Interviewer: The target is a carrier domain-containing protein from Saccharothrix, possibly just one domain of it, and the site is a largely helical surface with adjoining loops.

The target sequence is: MSSAKAVVGSILTGEFRIRPEDMKPGATLADLNIDSLTVVELIEAVGQELGVRISEHEVTQWHTIPDLVATVEAKLAQRSAEPGR

The starting minibinder, 65 residues long, is: SRERERREALEAMERELRRLIREGASGEEFRPVLRFFAQLARQQGASEEELEIFRDLFLEYRAAA

Modelled complex:
């Protein structure tokens, strides 16, 4: 299990009170009642935990949890490759 | 009235969030306050336009941080 996936899951179930049984394959964040404001809260929480900056243009409520995890993984890889960002 | 009271509450929430931004509040300080205020606003029937103000303030916070 990747650390990004574990951290995202922990934040969703803890801070955002998403029930694990609702986190089905293919469910969008909107399906989990995460609206556009809450998406920004979510990406900030994830970003601060993992030391990356996720733009509100990169993740929307129409993405799935795997989409969010993939975005976070890309940001972590980019952070290692771009000193000064 | 309820509408006046909601509007006044939203204005007070906006002022407090702007103060936190100006003072350089940490994410551990800013996020819970913003979330609590947005939650209260939703419970009081805030419109999508009124809630967009919270999104805009959060984006402003993120830009300043």
């Amino acid at each position: 299990m990747s650390s990004a996936k574990a951290v995202v899951g922990s934040i969703l179930t803890g801070e955002f009170r998403i029930r694990p049984e609702d986190m089905k394959p293919g469910a969008t964040l909107a399906d989990l009642n995460i609206d556009s404001l809450t998406v920004v809260e979510l990406i900030e929480a994830v970003g601060q935990e993992l030391g990356v900056r996720i733009s509100e243009h990169e993740v929307t409520q129409w993405h799935t949890i795997p989409d969010l995890v993939a975005t976070v993984e890309a940001k972590l890889a980019q952070r290692s490759a771009e000193p000064g960002r | 009235s309820r509408e006046r009271e909601r509007r006044e509450a939203l204005e007070a929430m906006e002022r407090e969030l702007r103060r936190l931004i100006r003072e350089g509040a940490s994410g551990e300080e800013f996020r819970p306050v913003l979330r609590f205020f947005a939650q209260l606003a939703r419970q009081q029937g805030a419109s999508e336009e009124e809630l967009e103000i919270f999104r805009d303030l959060f984006l402003e916070y993120r830009a300043a941080a």

How do they meet?

Designer: The structures and outcomes here are all computed, so they are plausible predictions that no measurement has confirmed. Binder helices 2 and 3 face the target's hydrophobic Leu37, Val40 and Ile43, which lie among its acidic Glu15, Asp35, Glu41, Glu44 and Glu56. Each mutant is compared with its parent, the best design so far.

Interviewer: Does R31V with R35N leave affinity intact?

Designer: No, predicted affinity drops sharply. Both arginines, on binder helix 2, form salt bridges with target Glu15, and Arg35 also pairs with target Glu41. The mutant has no reliable modelled placement, plausibly because short, neutral side chains cannot replace those charge pairs.

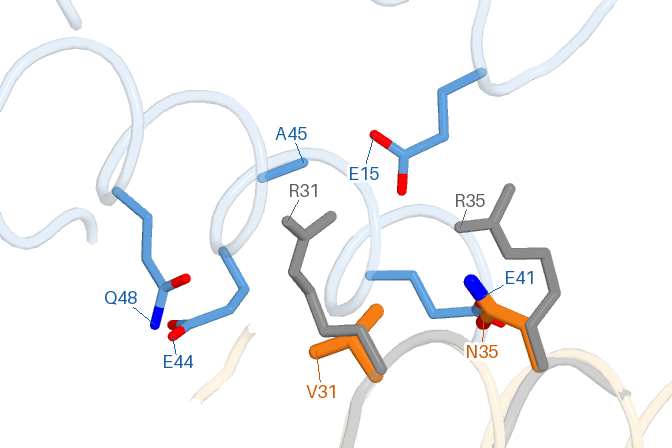
R31V and R35N overlaid on the parent's pose near target Glu15 and Glu41, with old side chains gray, new ones orange and target residues blue. Only one of the repeated predictions is pictured each time, with dashes for its possible hydrogen bonds; the text counts only contacts that most of the models share.

Interviewer: Is R31V with F58S worth synthesizing for tighter binding?

Designer: No, it is predicted to bind far worse. Binder Phe58, on helix 3, lies against target Val40, Glu41 and Glu44. Serine probably leaves that surface uncovered, but Arg31 goes too, so neither replacement can be singled out.

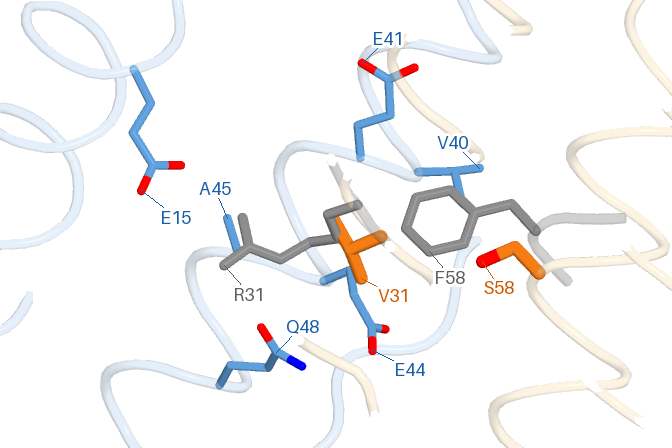
R31V and F58S with target Glu15, Val40, Glu41 and Glu44.

Interviewer: Is the interaction likely to be reinforced by R31Y with R55V?

Designer: No, it is predicted to weaken. Binder Arg55, on helix 3, rests along target Ser36, Leu37 and Val40. Valine may lack the reach, and tyrosine cannot keep Arg31's salt bridge, though the mutant's own contacts are uncertain.

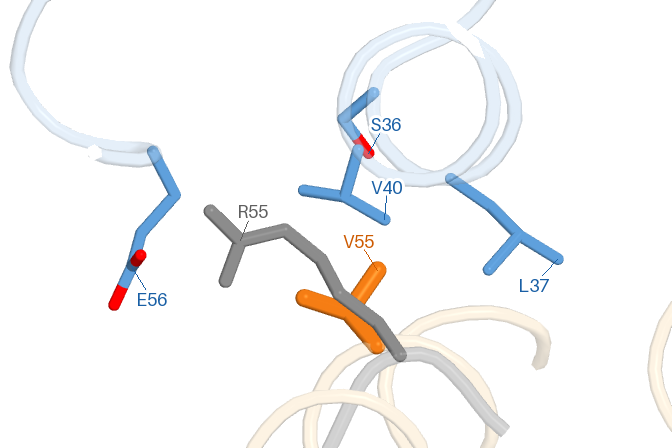
R55V with target Ser36, Leu37 and Val40.

Interviewer: I'm tempted to drop A38L with R62M from the panel. Would I miss a better binder?

Designer: No, drop it; predicted binding declines steeply. Binder Ala38, on helix 2, only grazes target Leu37. Arg62, on helix 3, pairs with target Glu44 and Glu56, touches Ile43 and hydrogen-bonds to Arg53 and the Ile54 backbone. Methionine forfeits the charge and leucine might crowd the interface, but no dependable pose confirms the cause.

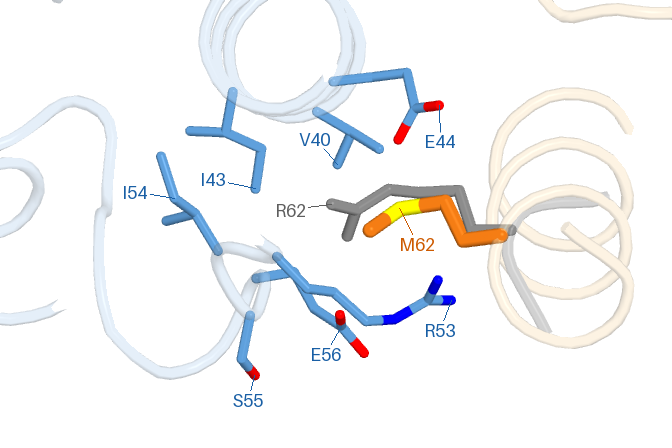
R62M overlaid on the parent's pose near target Glu44, Ile54 and Glu56.

Interviewer: Does R62Q alone preserve affinity?

Designer: No, computed affinity falls, and the binder's placement becomes uncertain. Glutamine can hydrogen-bond but is shorter and uncharged, which suggests that polarity alone is insufficient between target Glu44 and Glu56.

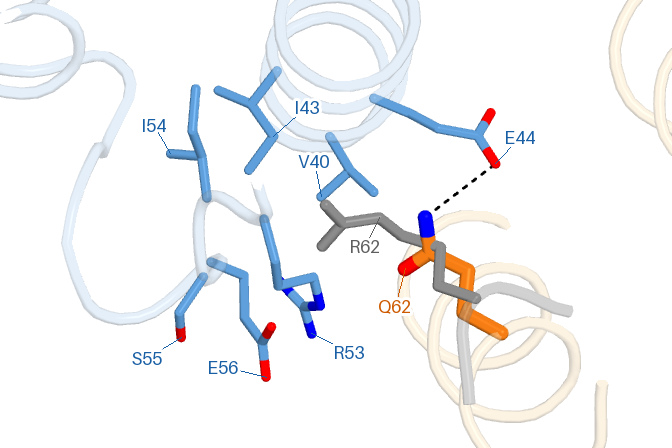
R62Q with target Ile43, Glu44 and Glu56.

Interviewer: Is F54Y with R55L worth making?

Designer: No, it is expected to bind much worse. Both binder residues sit on helix 3 and touch target Leu37. An added hydroxyl may suit that hydrophobic neighbor poorly, and leucine lacks arginine's length and charge. Without a trustworthy mutant pose, these remain guesses.

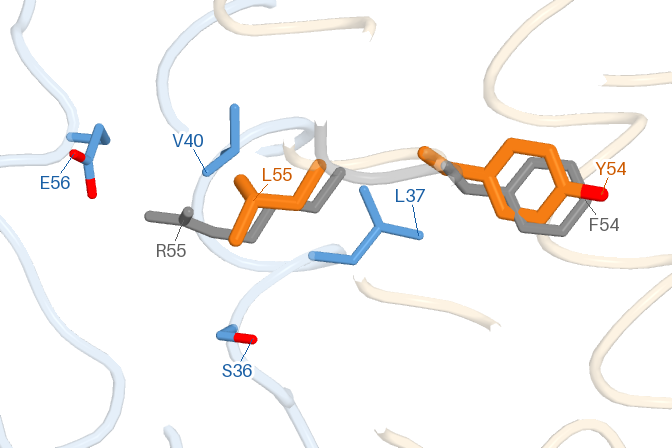
F54Y and R55L with target Ser36, Leu37 and Val40.

Interviewer: Is R18K likely to strengthen the interaction?

Designer: Yes, the prediction improves, and this mutant becomes the parent. Binder position 18 is on helix 1, where neither arginine nor lysine keeps steady contact with the target. The contacts don't explain the gain.

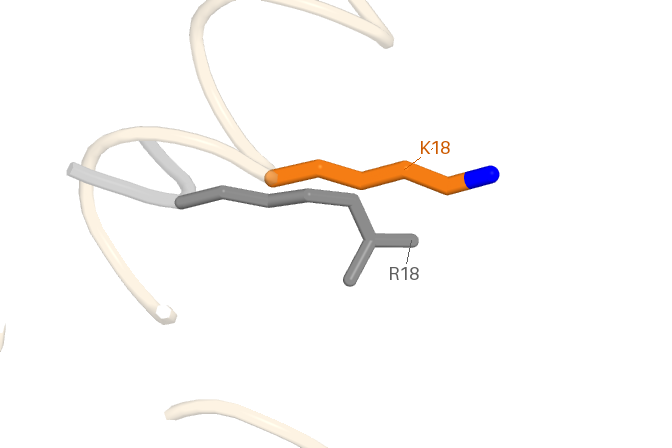
R18K, with no target residue close enough to draw.

Interviewer: Would skipping R35N with L59I mean missing a better binder?

Designer: No, modelled binding declines. Binder Asn35 only brushes target Glu41, where arginine paired with both Glu15 and Glu41. On helix 3, Ile59 keeps leucine's contact with target Glu56 but loses Val40. Packing by binder Arg31, Leu34 and Arg62 also thins, so charge and fit may both contribute.

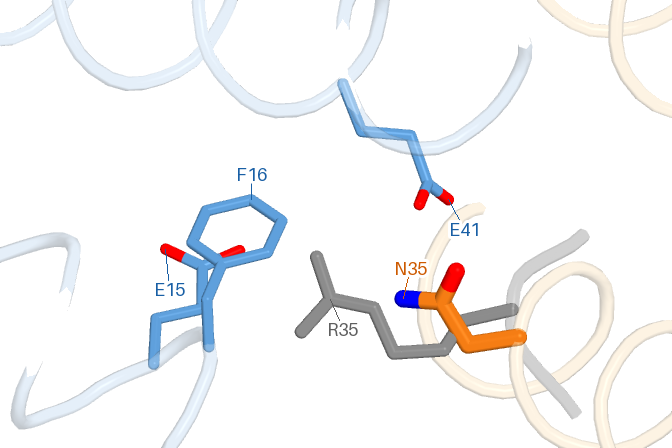
R35N with target Glu15, Phe16 and Glu41.

Interviewer: Does affinity hold with E48Y and R62I?

Designer: No, it is predicted to fall a long way. Binder position 48, on helix 3, has no lasting target contact in either form. Ile62 merely rests against target Glu44, giving up arginine's salt bridges and its bond to the Ile54 backbone, which makes it the likelier cause. Binder Arg31 also loses its bridge to target Glu15.

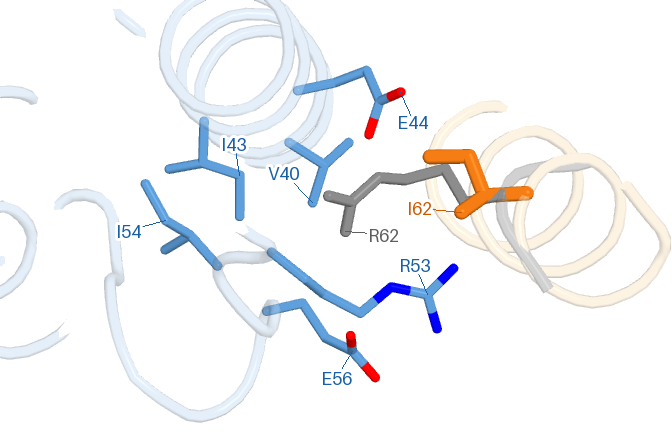
R62I with target Glu44, Ile54 and Glu56.

Interviewer: Is F58M worth synthesizing for a tighter binder?

Designer: Probably not; predicted binding is about the same, so the parent stays. Methionine covers target Val40, Glu41 and Glu44 as phenylalanine does. In this parent, a flexible hydrophobic chain seems an adequate stand-in for the ring.

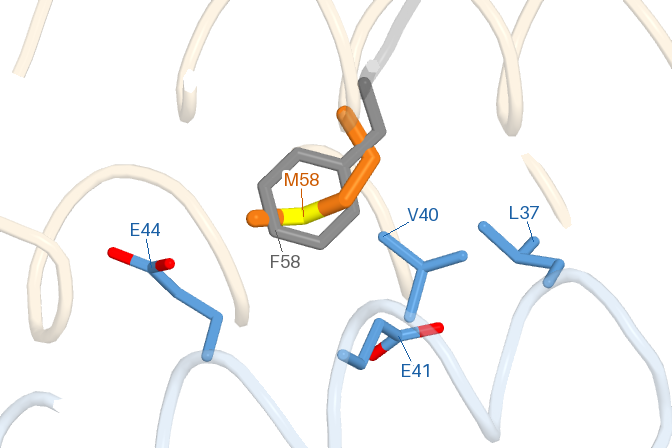
F58M with target Val40, Glu41 and Glu44.

Interviewer: Would R35Y with R42N reinforce the interaction?

Designer: No, it is predicted to be badly undermined, with no convincing bound arrangement. Binder Arg42, on helix 2, pairs with target Asp35 and hydrogen-bonds to Thr38. Removing it along with Arg35 presumably strips too much positive charge from a helix facing acidic residues.

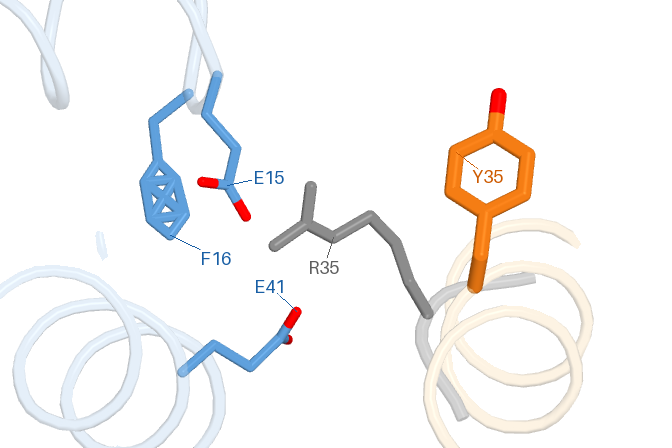
R35Y overlaid on the parent's pose near target Glu15, Phe16 and Glu41.

Interviewer: If I leave out L34F with Q39D, do I miss a better binder?

Designer: Yes, keep it; it is predicted to bind far better, and both replacements carry forward. On binder helix 2, Leu34 touches target Glu41, while the larger Phe34 also reaches Leu37. Position 39 makes no steady contact either way. Binder Tyr61 now leans on target Glu44 and hydrogen-bonds to Gln48. Fuller hydrophobic packing is a plausible reason, but neither replacement appears alone.

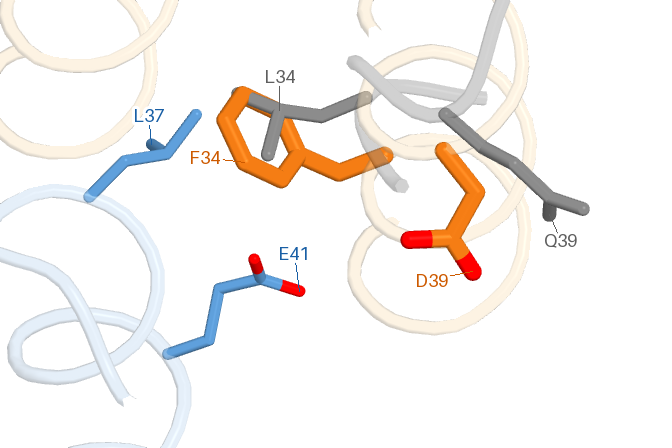
L34F and Q39D with target Leu37 and Glu41.

Interviewer: Does R55I with Y61S leave affinity intact?

Designer: No, expected affinity drops heavily, and no clear pose emerges. In this parent, binder Arg55 hydrogen-bonds to the backbone of target Ser36, which isoleucine's side chain cannot do. Further along helix 3, serine is probably too small to reproduce Tyr61's contacts with target Glu44 and Gln48.

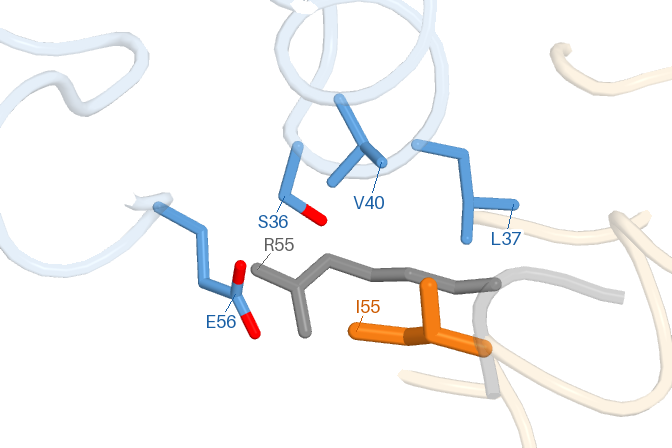
R55I with target Ser36, Leu37 and Val40.

Interviewer: Does F58M with R62Q merit synthesis?

Designer: No, it is predicted to bind far worse. Binder Met58 keeps the ring's partners. Gln62 hydrogen-bonds to target Glu44 but loses the salt bridges and the bond to Ile54. Binder Arg55 also abandons target Ser36 and Leu37 to pair with Glu56, a rearrangement that apparently fails to compensate.

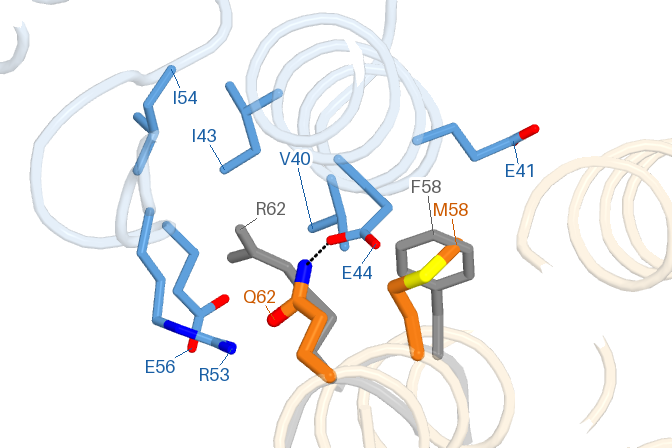
F58M and R62Q with target Val40, Glu44, Ile54 and Glu56.

Interviewer: Are F54V and R62T together likely to reinforce binding?

Designer: No, the prediction is much weaker. Binder Val54 sits against target Leu37, which Phe54 scarcely reaches in this parent. But Thr62 only touches target Glu44, and binder Tyr61 loses its contacts. Losing arginine's polar network probably outweighs any added packing.

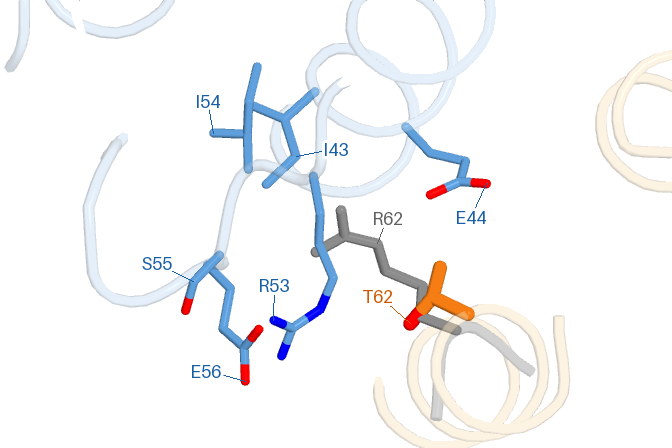
R62T with target Glu44, Ile54 and Glu56.

Interviewer: Would dropping R42M with R55E cost me a better binder?

Designer: No, drop it; computed binding declines severely, leaving the placement unresolved. Methionine cannot keep binder Arg42's polar links to target Asp35 and Thr38. Glutamate at 55 cannot donate a hydrogen bond to the target's Ser36 backbone, and the acidic surface may repel it.

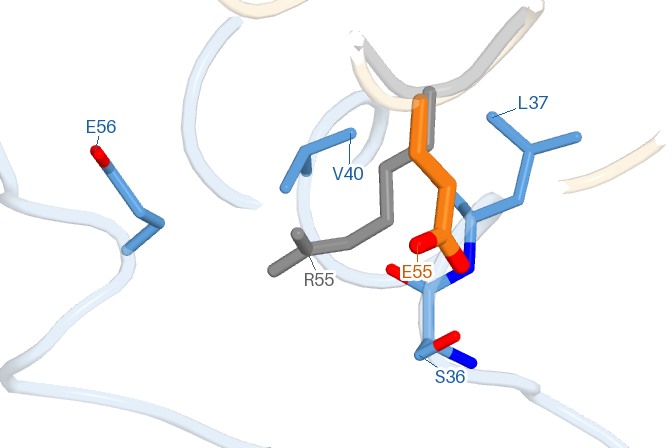
R55E overlaid on the parent's pose near target Ser36, Val40 and Glu56.

Interviewer: Does F58M alone leave the current parent's affinity intact?

Designer: No, predicted affinity drops sharply, although the same replacement is neutral in the earlier parent. Met58 still touches target Val40, Glu41 and Glu44. However, binder Tyr61 loses target Glu44 and Gln48, while binder Leu51 and Phe54 settle against target Leu37. The ring may support an arrangement that engages Tyr61, a benefit the earlier parent does not have to lose.

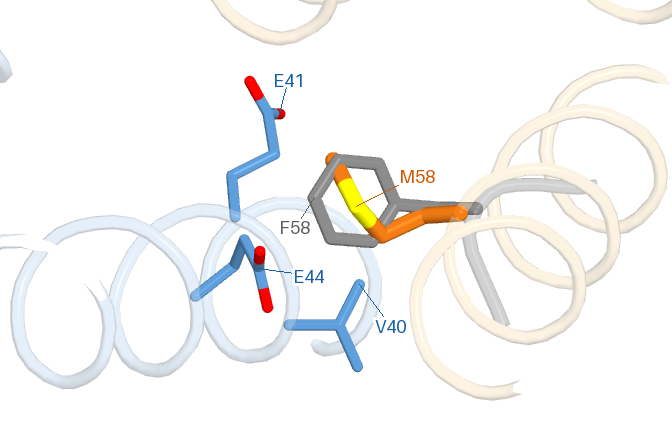
F58M with target Val40, Glu41 and Glu44.

Interviewer: Is G27S with Y61F worth synthesizing?

Designer: Yes, likely worth it; predicted binding improves, and this becomes the parent. On binder helix 2, Gly27 hardly meets target Gln48, whereas Ser27 rests against it and hydrogen-bonds to Glu44. Phe61 keeps the ring on target Glu44 but gives up the hydrogen bond to Gln48, and binder Arg31 loses one there too. Serine's new contacts may outweigh those losses, though the replacements' effects cannot be separated.

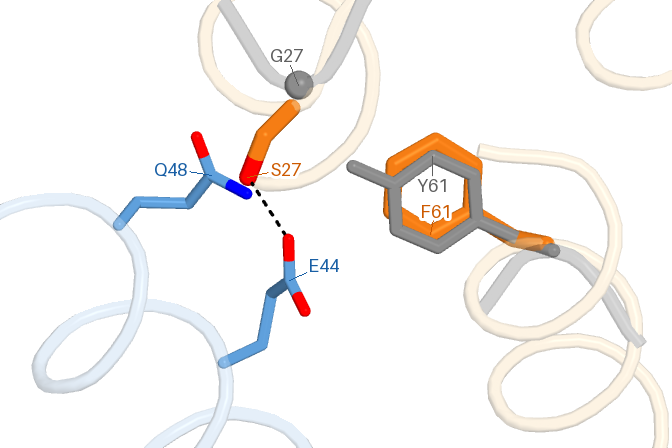
G27S and Y61F with target Glu44 and Gln48.

Interviewer: Is the interaction likely to be reinforced by R31Q with R55F?

Designer: No, it is predicted to weaken greatly. Binder Gln31 still touches target Glu44 but loses Ala45 and the Glu15 salt bridge. Phe55 covers the same target residues as arginine, without the bond to the Ser36 backbone. Binder Phe61 and Arg62 also lose packing against target Glu44. Surface coverage alone seems a poor substitute for these polar links.

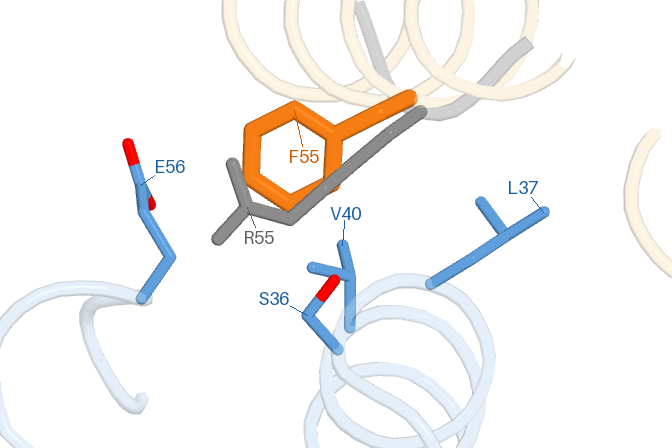
R55F with target Ser36, Leu37 and Val40.

Interviewer: Which design comes out best overall?

Designer: The one carrying R18K, G27S, L34F, Q39D and Y61F. It is predicted to bind far better than the start, with a confidently modelled interface.

Its sequence is: SRERERREALEAMERELKRLIREGASSEEFRPVFRFFADLARQQGASEEELEIFRDLFLEFRAAA

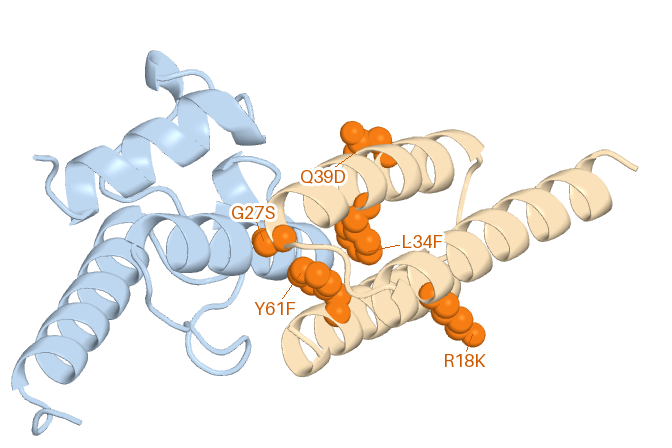
The final complex, with the target pale blue, the binder pale orange and side chains that differ from the start as orange spheres.

Interviewer: So what does this target want from a binder?

Designer: The predictions favor hydrophobic packing bordered by long, positively charged side chains. Binder Arg62 is the clearest case, pairing with target Glu44 and bonding to the Ile54 backbone. Arginines are also favored at binder position 31 for target Glu15, at 42 for Asp35 and Thr38, at 55 for the Ser36 backbone, and at 35, which ends up against target Phe16. Their evidence comes only from paired replacements.

For packing, the predictions favor binder Phe34, Phe58 and Phe61 across target Leu37, Val40, Glu41 and Glu44, whose glutamates offer nonpolar stems as well as charges. Binder Leu59 adds contact with target Val40, and a small hydrogen-bonding serine suits position 27. Binder Lys18 and Asp39 carry through without an evident contact role.

They disfavor shortening, neutralizing or reversing the charge of the interface arginines. They also argue against giving up the ring at 58, where a replacement tolerated in one parent is costly once the surrounding interface changes.